Designing a minibinder against a thiamine-binding protein domain

A phenylalanine on a loop of the target offers a binder a broad, nonpolar ring to gather around. A second phenylalanine lies on another loop, and the neighboring strands carry charged side chains. The target is a thiamine-binding protein domain-containing protein from Actinomycetota, possibly just one domain of it, and the binder is a helical protein of 94 residues. Every structure and binding outcome here is predicted by a model, and none is measured in the laboratory.

Target sequence: MSRVRLEFTVEPFVDAQPGEHVLAAWRAVEGRGYTLSRGPFSSEAVVSAGEAPSLIQEVLRAALWGGATHVSFQVDVLDGDTP

Starting binder: SPEPVSPEEIAALVERAGEEAAKTAPPRELKKFYRTYYKMVKLLDDGRLDDPAGQRQYLGYARALIVFFEQNGVDPALVARLRELLDAYRRQTQ

Predicted complex (target, then binder):
Amino acid sequence: MSRVRLEFTVEPFVDAQPGEHVLAAWRAVEGRGYTLSRGPFSSEAVVSAGEAPSLIQEVLRAALWGGATHVSFQVDVLDGDTP
Amino acid sequence: SPEPVSPEEIAALVERAGEEAAKTAPPRELKKFYRTYYKMVKLLDDGRLDDPAGQRQYLGYARALIVFFEQNGVDPALVARLRELLDAYRRQTQ
């Protein structure tokens, strides 16, 4: 019902192809069927508020296992909004 | 005489382009710009660009910053100049 904007940054940034630390984080989000928007600094998805905590845990685990040296999250509640 | 591209020169142009992007960029994106820009400058200040790992980090930050400028209406000539300098620096460090 309630939705959040989940935004995350995974470093290091890579000049060429994304590294495993980034690809693993993306797979975690897309593996749950969410659409991922990829920006120059961060990635984001609109996800259910109920799923956000476990998704954050999965993204963090995947990124760290993939070699991330920095992971940050921003979560904004979208209460009352329609798509 | 030919002069190699300096990462300080790239950082100065990034700062200038950032002032232009600040006119239109959403606050969330501008915050991420400044954080990334400061990380790029810190590599310079810490002398990390004598090292291939530092050079790779610098290239990653600089590339992301250029993409940000393209998305936020920075003068295409300035963006093109930055891409040219980054390409030259990349070749110089390989």

The ring in question is the target's F41. Around it sit K32, F33 and T36 from the binder's second helix and A64, L65 and F68 from its third. The other ring, the target's F13, meets binder T36, Y61 and A64. Binder R28 and K32 form salt bridges with the target's E7, while R35 and K39 pair with the target's E11.

All mutations are in the binder. Each candidate is built on the best design so far, called the parent, and compared with it.

Q: What happens when F33E in the second helix is combined with G60H and Y61I in the third?

A: Predicted affinity is much lower, and the starting design remains the parent. E33 still touches the target's F41, but it sets a charge against a nonpolar ring, which is probably costly. H60 gains a hydrogen bond to the backbone of the target's F13. I61 keeps contact with that residue but has no hydroxyl to bond with the target's E11.

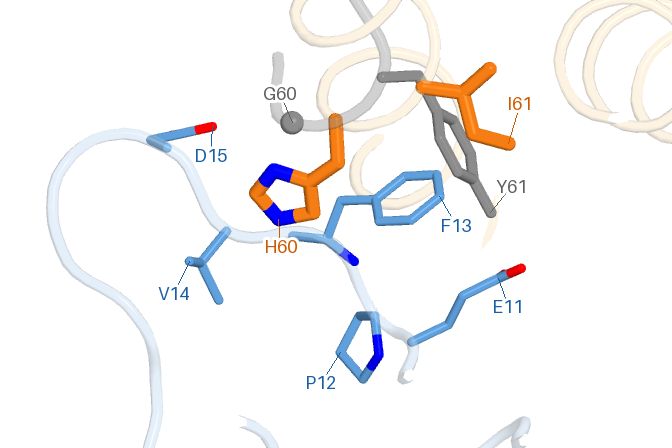
G60H and Y61I near target E11, F13 and D15, with old side chains gray, new ones orange and target residues blue. Here and below, any dashes link polar atoms that lie close in one sampled model; only those that persist from model to model count as bonds in the text.

Q: How do G60L and Y61F fare together?

A: The pair is expected to hurt and is dropped. L60 rests against the target's F13, V14 and D15, which glycine only grazed. F61 preserves the ring contact with the target's F13 but loses the hydrogen bond to its E11. The missing hydroxyl may matter, or position 60 may have little room to spare.

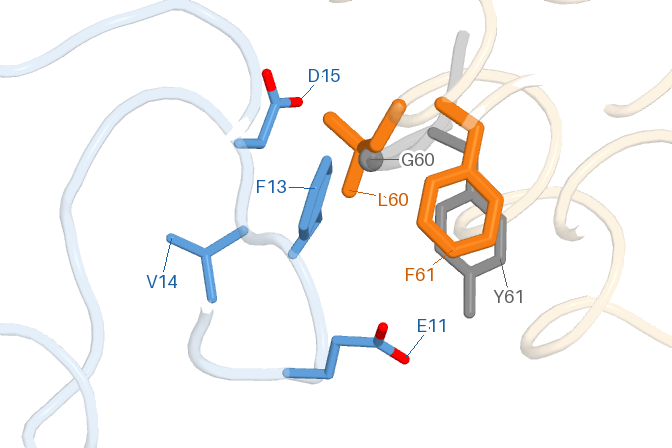
G60L and Y61F beside target E11, F13, V14 and D15.

Q: What comes of E20A in the first helix, with K31R and T36V in the second?

A: The modelled interface improves, and this candidate becomes the parent. Position 20 has no lasting contact with the target in either form, and R31 only brushes the target's Q74. V36, similar in shape to threonine but nonpolar, touches the target's F13 and F41 as before. Binder E29 no longer sits close to the like-charged E7 of the target, which may help, but no single mutation can take the credit.

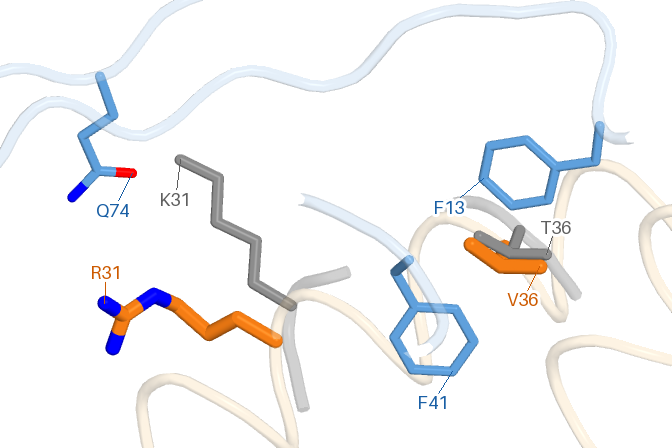
T36V and K31R with target F13, F41 and Q74.

Q: What is the effect of K32R, L59M and Q71F?

A: This candidate is less likely to bind, by the model, so the parent stays. R32 keeps the salt bridge to the target's E7 but loses lysine's hydrogen bond to the target's S42. M59 meets the target's D15 as leucine did, and F71 makes fuller contact with the target's P40. Binder F33 also slips away from the target's F41, so gains at the edge may come at the center's expense.

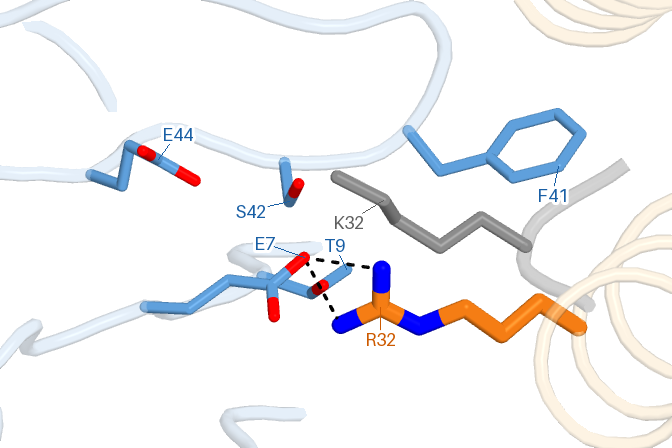
K32R among target E7, F41, S42 and E44.

Q: What about F33Y and R35N, both in the second helix?

A: The pair is predicted to be harmless but brings no clear gain, and it is not kept. Y33 retains an aromatic ring against the target's F41. The shorter, neutral N35 gives up arginine's salt bridge to the target's E11 and its hydrogen bond to the target's H70. Those links seem dispensable here, unless the tyrosine is making up for them.

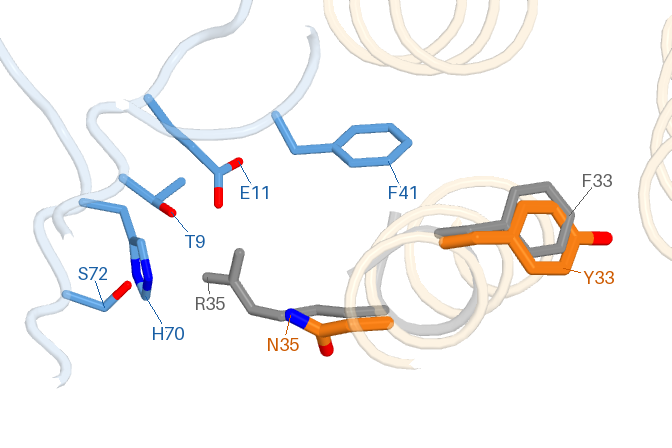
R35N and F33Y with target E11, F41 and H70.

Q: How does the third helix take Y61W and L65A?

A: The modelled interface deteriorates, and neither mutation is kept. W61 lies against the target's F13 without making tyrosine's hydrogen bond to the target's E11. A65 hardly reaches the target's F41, which leucine pressed against. Either loss could explain the result.

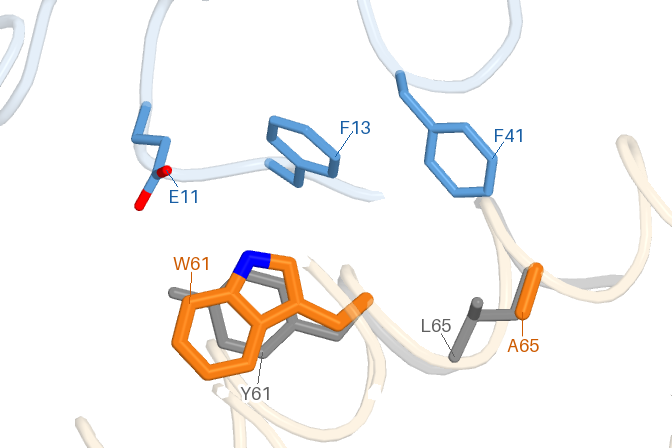
Y61W and L65A with target E11, F13 and F41.

Q: What do Y34E in the second helix and I66V in the third do?

A: They are predicted to be harmful as a pair, and the parent is unchanged. Neither position holds a contact with the target before or after. Elsewhere, binder R63 trades a hydrogen bond to the backbone of the target's D15 for a salt bridge with that residue. These contacts offer no clear explanation.

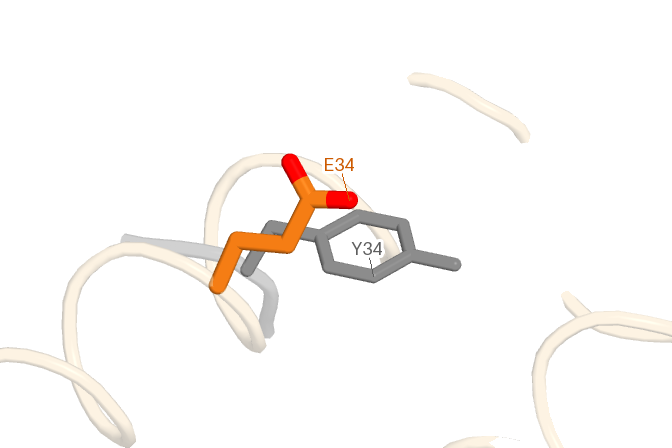
Y34E, with no target residue close enough to draw.

Q: What follows from L59Q and A64I in the third helix?

A: They are expected to hurt badly and are discarded. Q59 loses leucine's contact with the target's D15. I64 touches the target's P40 as well as its F13 and F41, but binder F68 loses contact with that proline. A branched side chain may crowd a space between the rings that alanine already fills well.

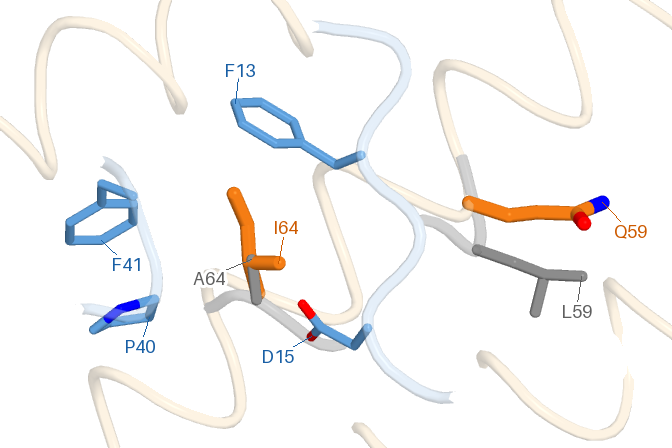
A64I and L59Q with target F13, D15, P40 and F41.

Q: Where do R28N and Y61S leave the design?

A: It is far less likely to bind, by the model, and the parent stands. N28 escapes arginine's closeness to the target's positive R5 but forfeits salt bridges to the target's E7 and E44. S61 scarcely touches the target's F13 and no longer bonds to its E11. A hydroxyl on so short a side chain appears unable to do tyrosine's job.

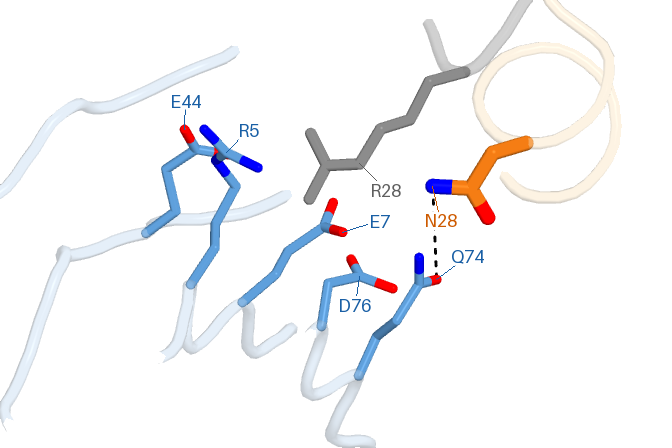
R28N with target R5, E7, E44, Q74 and D76.

Q: What if V36T is combined with I66V?

A: Predicted affinity is higher, making this the new parent, with E20A and K31R still in place. The restored T36 touches the target's F13 and F41 just as valine did, and V66 stays off the interface. Binder R35 now leans on the target's H70, and the backbone of binder R56 bonds to that of the target's D15. A subtle shift in fit may be responsible. The earlier gain need not have come from valine at 36, and the earlier loss with I66V may have been due to Y34E.

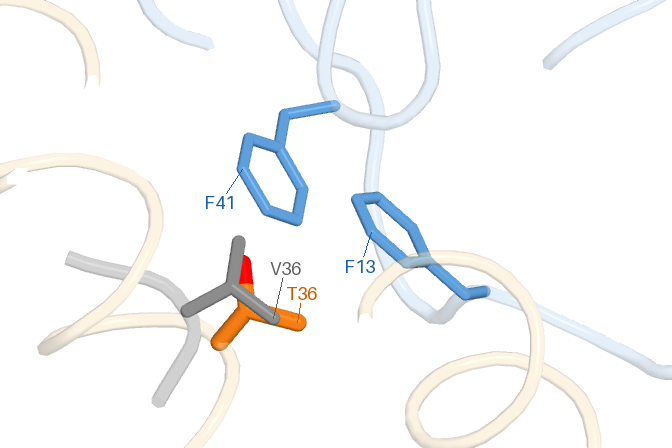
V36T beside target F13 and F41.

Q: How do Y58L in the third helix and A80R in the fourth compare with this parent?

A: The modelled interface deteriorates, so both are left behind. Neither position makes steady contact with the target, yet binder R35 stops leaning on the target's H70 and binder R56 loses its backbone bond to the target's D15. Any effect is presumably indirect, perhaps through the packing of the binder's own helices.

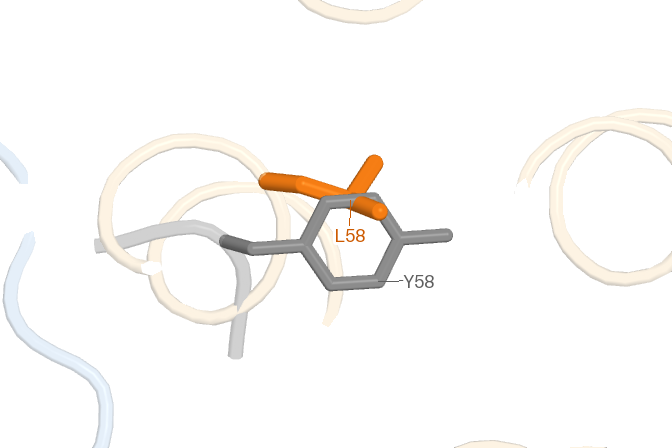
Y58L, with no target residue within drawing range.

Q: What is the result of T36V and L65N, together with D50A in a loop?

A: The combination is predicted to be harmful and is set aside. V36 keeps its contacts with both target rings, and position 50 stays clear of the target. The polar N65 only grazes the target's F41. As with alanine at 65, lost nonpolar contact is a plausible cause.

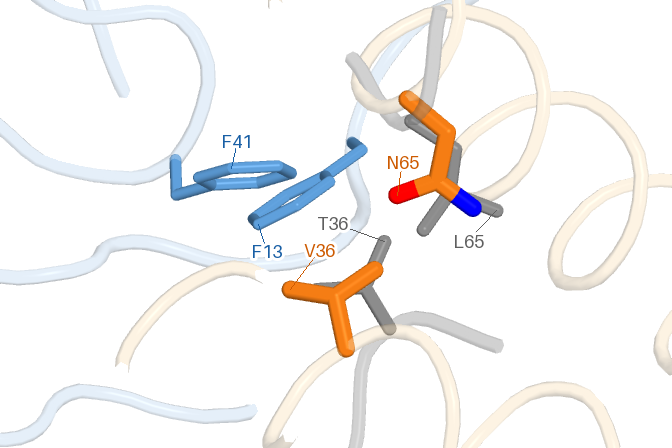
T36V and L65N with target F13 and F41.

Q: What happens with F33Q and L44I in the second helix, plus Q57A in the third?

A: Predicted affinity falls sharply, and the parent is retained. Q33 still meets the target's F41, but with a polar amide in place of a ring. A57 loses most of glutamine's contact with the target's P12, while binder position 44 stays off the interface. Binder Y61 also loses a hydrogen bond to the backbone of the target's F13. Alongside the glutamate and tyrosine results, this suggests that position 33 prefers an aromatic side chain.

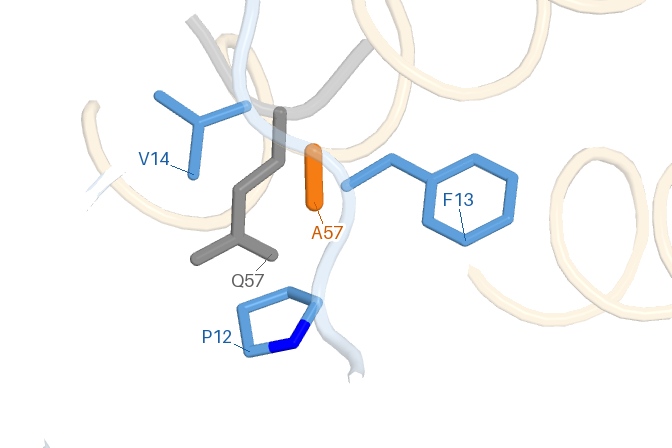
Q57A near target P12, F13 and V14.

Q: How does the binder respond to T36F, the loop mutation D51N, and G60A?

A: These are expected to hurt, and none is carried forward. F36 reaches the target's T9 and E11 as well as both rings, and A60 settles against the target's F13, V14 and D15. Position 51 makes no lasting contact. Meanwhile, binder Q57 leaves the target's P12 and binder R56 loses its bond to the target's D15, so the added bulk may be displacing the third helix.

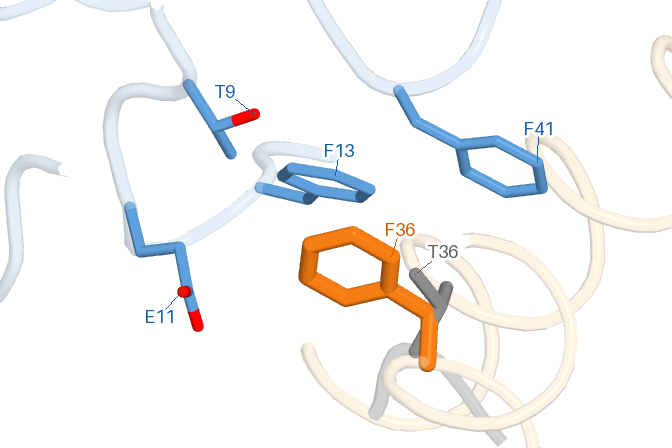
T36F among target T9, E11, F13 and F41.

Q: What do E29I, L65M and the fourth-helix mutation R90A bring?

A: The candidate is less likely to bind, by the model, and is not adopted. I29 removes a negative charge near the target's E7 and touches the target's P40 and F41, which looks chemically attractive. M65 stays against the target's F41, and A90 gives up a faint contact with the target's D15. Binder R35 loses its links to the target's E11 and H70, but R35N lost those without evident harm, so the cause is unclear.

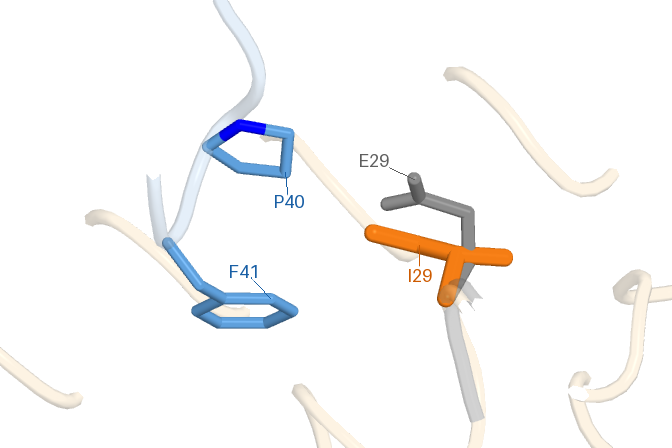
E29I with target P40 and F41, the old binder laid onto the new pose.

Q: And R31H, K32R and R63H together?

A: The modelled interface deteriorates severely, leaving the parent in place. H31 loses a light touch on the target's Q74. R32 keeps the salt bridge to the target's E7, but its hydrogen bond goes to the target's Q74 instead of S42. H63, shorter than arginine and mostly uncharged, touches the target's D15 without forming a salt bridge. Weaker charge pairing there may add to the cost of replacing lysine.

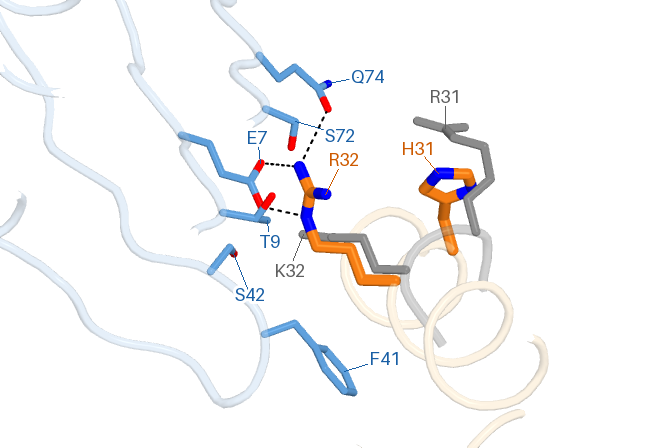
K32R and R31H with target E7, F41, S42 and Q74.

Q: What is the outcome of K32Q, K39Y and A64K?

A: Predicted affinity is lower, and all are dropped. Neutral Q32 bonds to the target's T9 but loses lysine's links to the target's E7 and S42. Y39 gives up a marginal contact with the target's E11. K64 puts a long, charged side chain against the target's F13 and F41, where, like isoleucine, it may be too large.

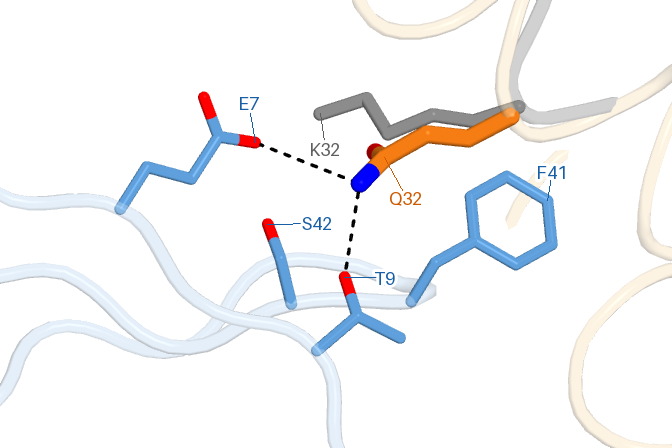
K32Q with target E7, T9, F41 and S42.

Q: Do A17L in the first helix and A62G in the third make a difference?

A: They are predicted to be harmful, and the parent holds. Neither position has a steady contact with the target, and the interface contacts do not explain the loss. Glycine tends to destabilize helices and leucine needs more room than alanine, so the binder's own fold may suffer.

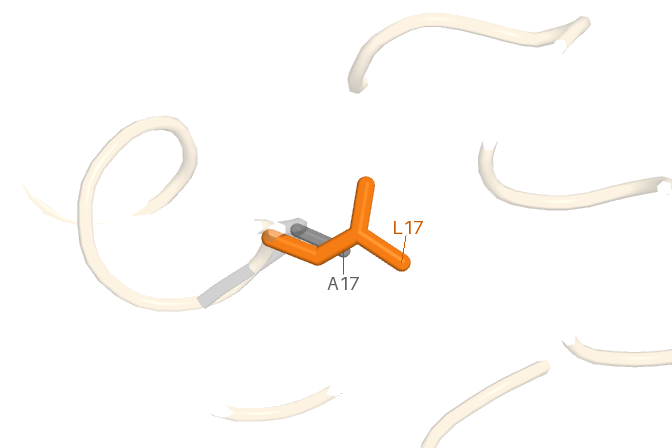
A17L, too far from the target for any of its residues to be drawn.

Q: What about D50A with R83E in the fourth helix?

A: This pair is expected to hurt and is not kept. Both positions lie off the interface. Binder R35 moves from the target's H70 to its T9, and binder Y61 loses its bond to the backbone of the target's F13. How the mutations would cause these shifts is not evident.

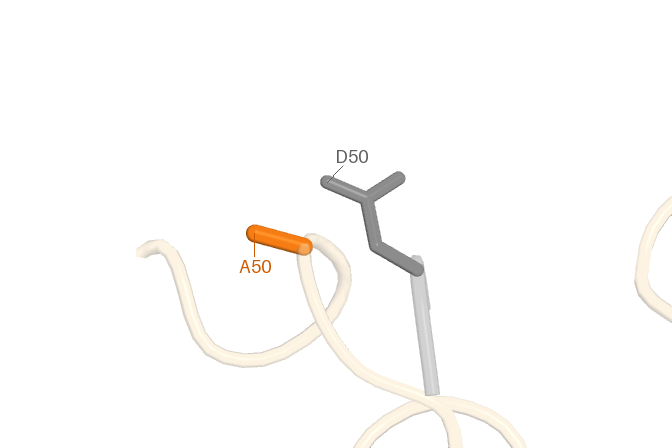
D50A, with no target residue near enough to show.

The best design overall is the parent produced by V36T and I66V. It differs from the start by E20A, K31R and I66V, and it is far more likely to bind, by the model, with a confidently predicted interface. None of these mutations is a main contact, so the gain seems to come from how the existing interface is supported.

Final binder: SPEPVSPEEIAALVERAGEAAAKTAPPRELRKFYRTYYKMVKLLDDGRLDDPAGQRQYLGYARALVVFFEQNGVDPALVARLRELLDAYRRQTQ

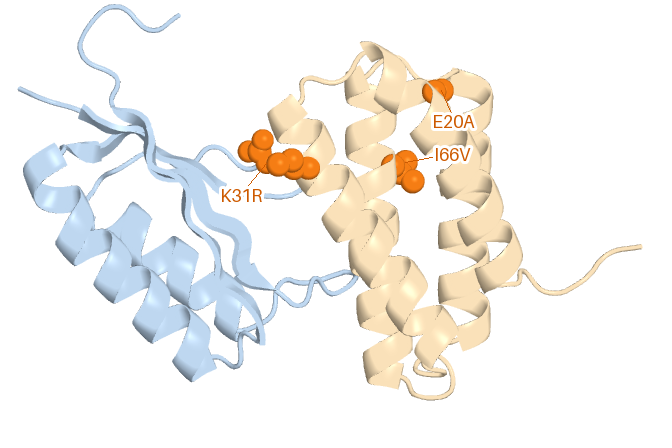
The final complex, with the target pale blue, the binder pale orange and side chains that differ from the start as orange spheres.

What does this target want from a binder? Because the mutations came in groups, each preference is an inference. The predictions favor a snug, largely nonpolar cradle for the target's F41 and F13, with an aromatic ring at binder position 33, leucine at 65, alanine at 64 and a compact threonine or valine at 36. Binder V67 and F68, never varied, complete the patch at the target's P40 and F41. Tyrosine is favored at 61, where it both covers the target's F13 and bonds to its E11, with glycine beside it at 60.

Around that core, the predictions favor positive binder side chains facing the target's acids: R28 toward E7 and D76, K32 toward E7 and within reach of S42, and R63 toward D15. Binder R35 appears more negotiable. They disfavor small or nonaromatic polar replacements at 33 and 65, extra bulk at 36, 60 and 64, and the loss of tyrosine at 61. New contacts alone do not ensure higher predicted affinity, and positions away from the target deserve care too.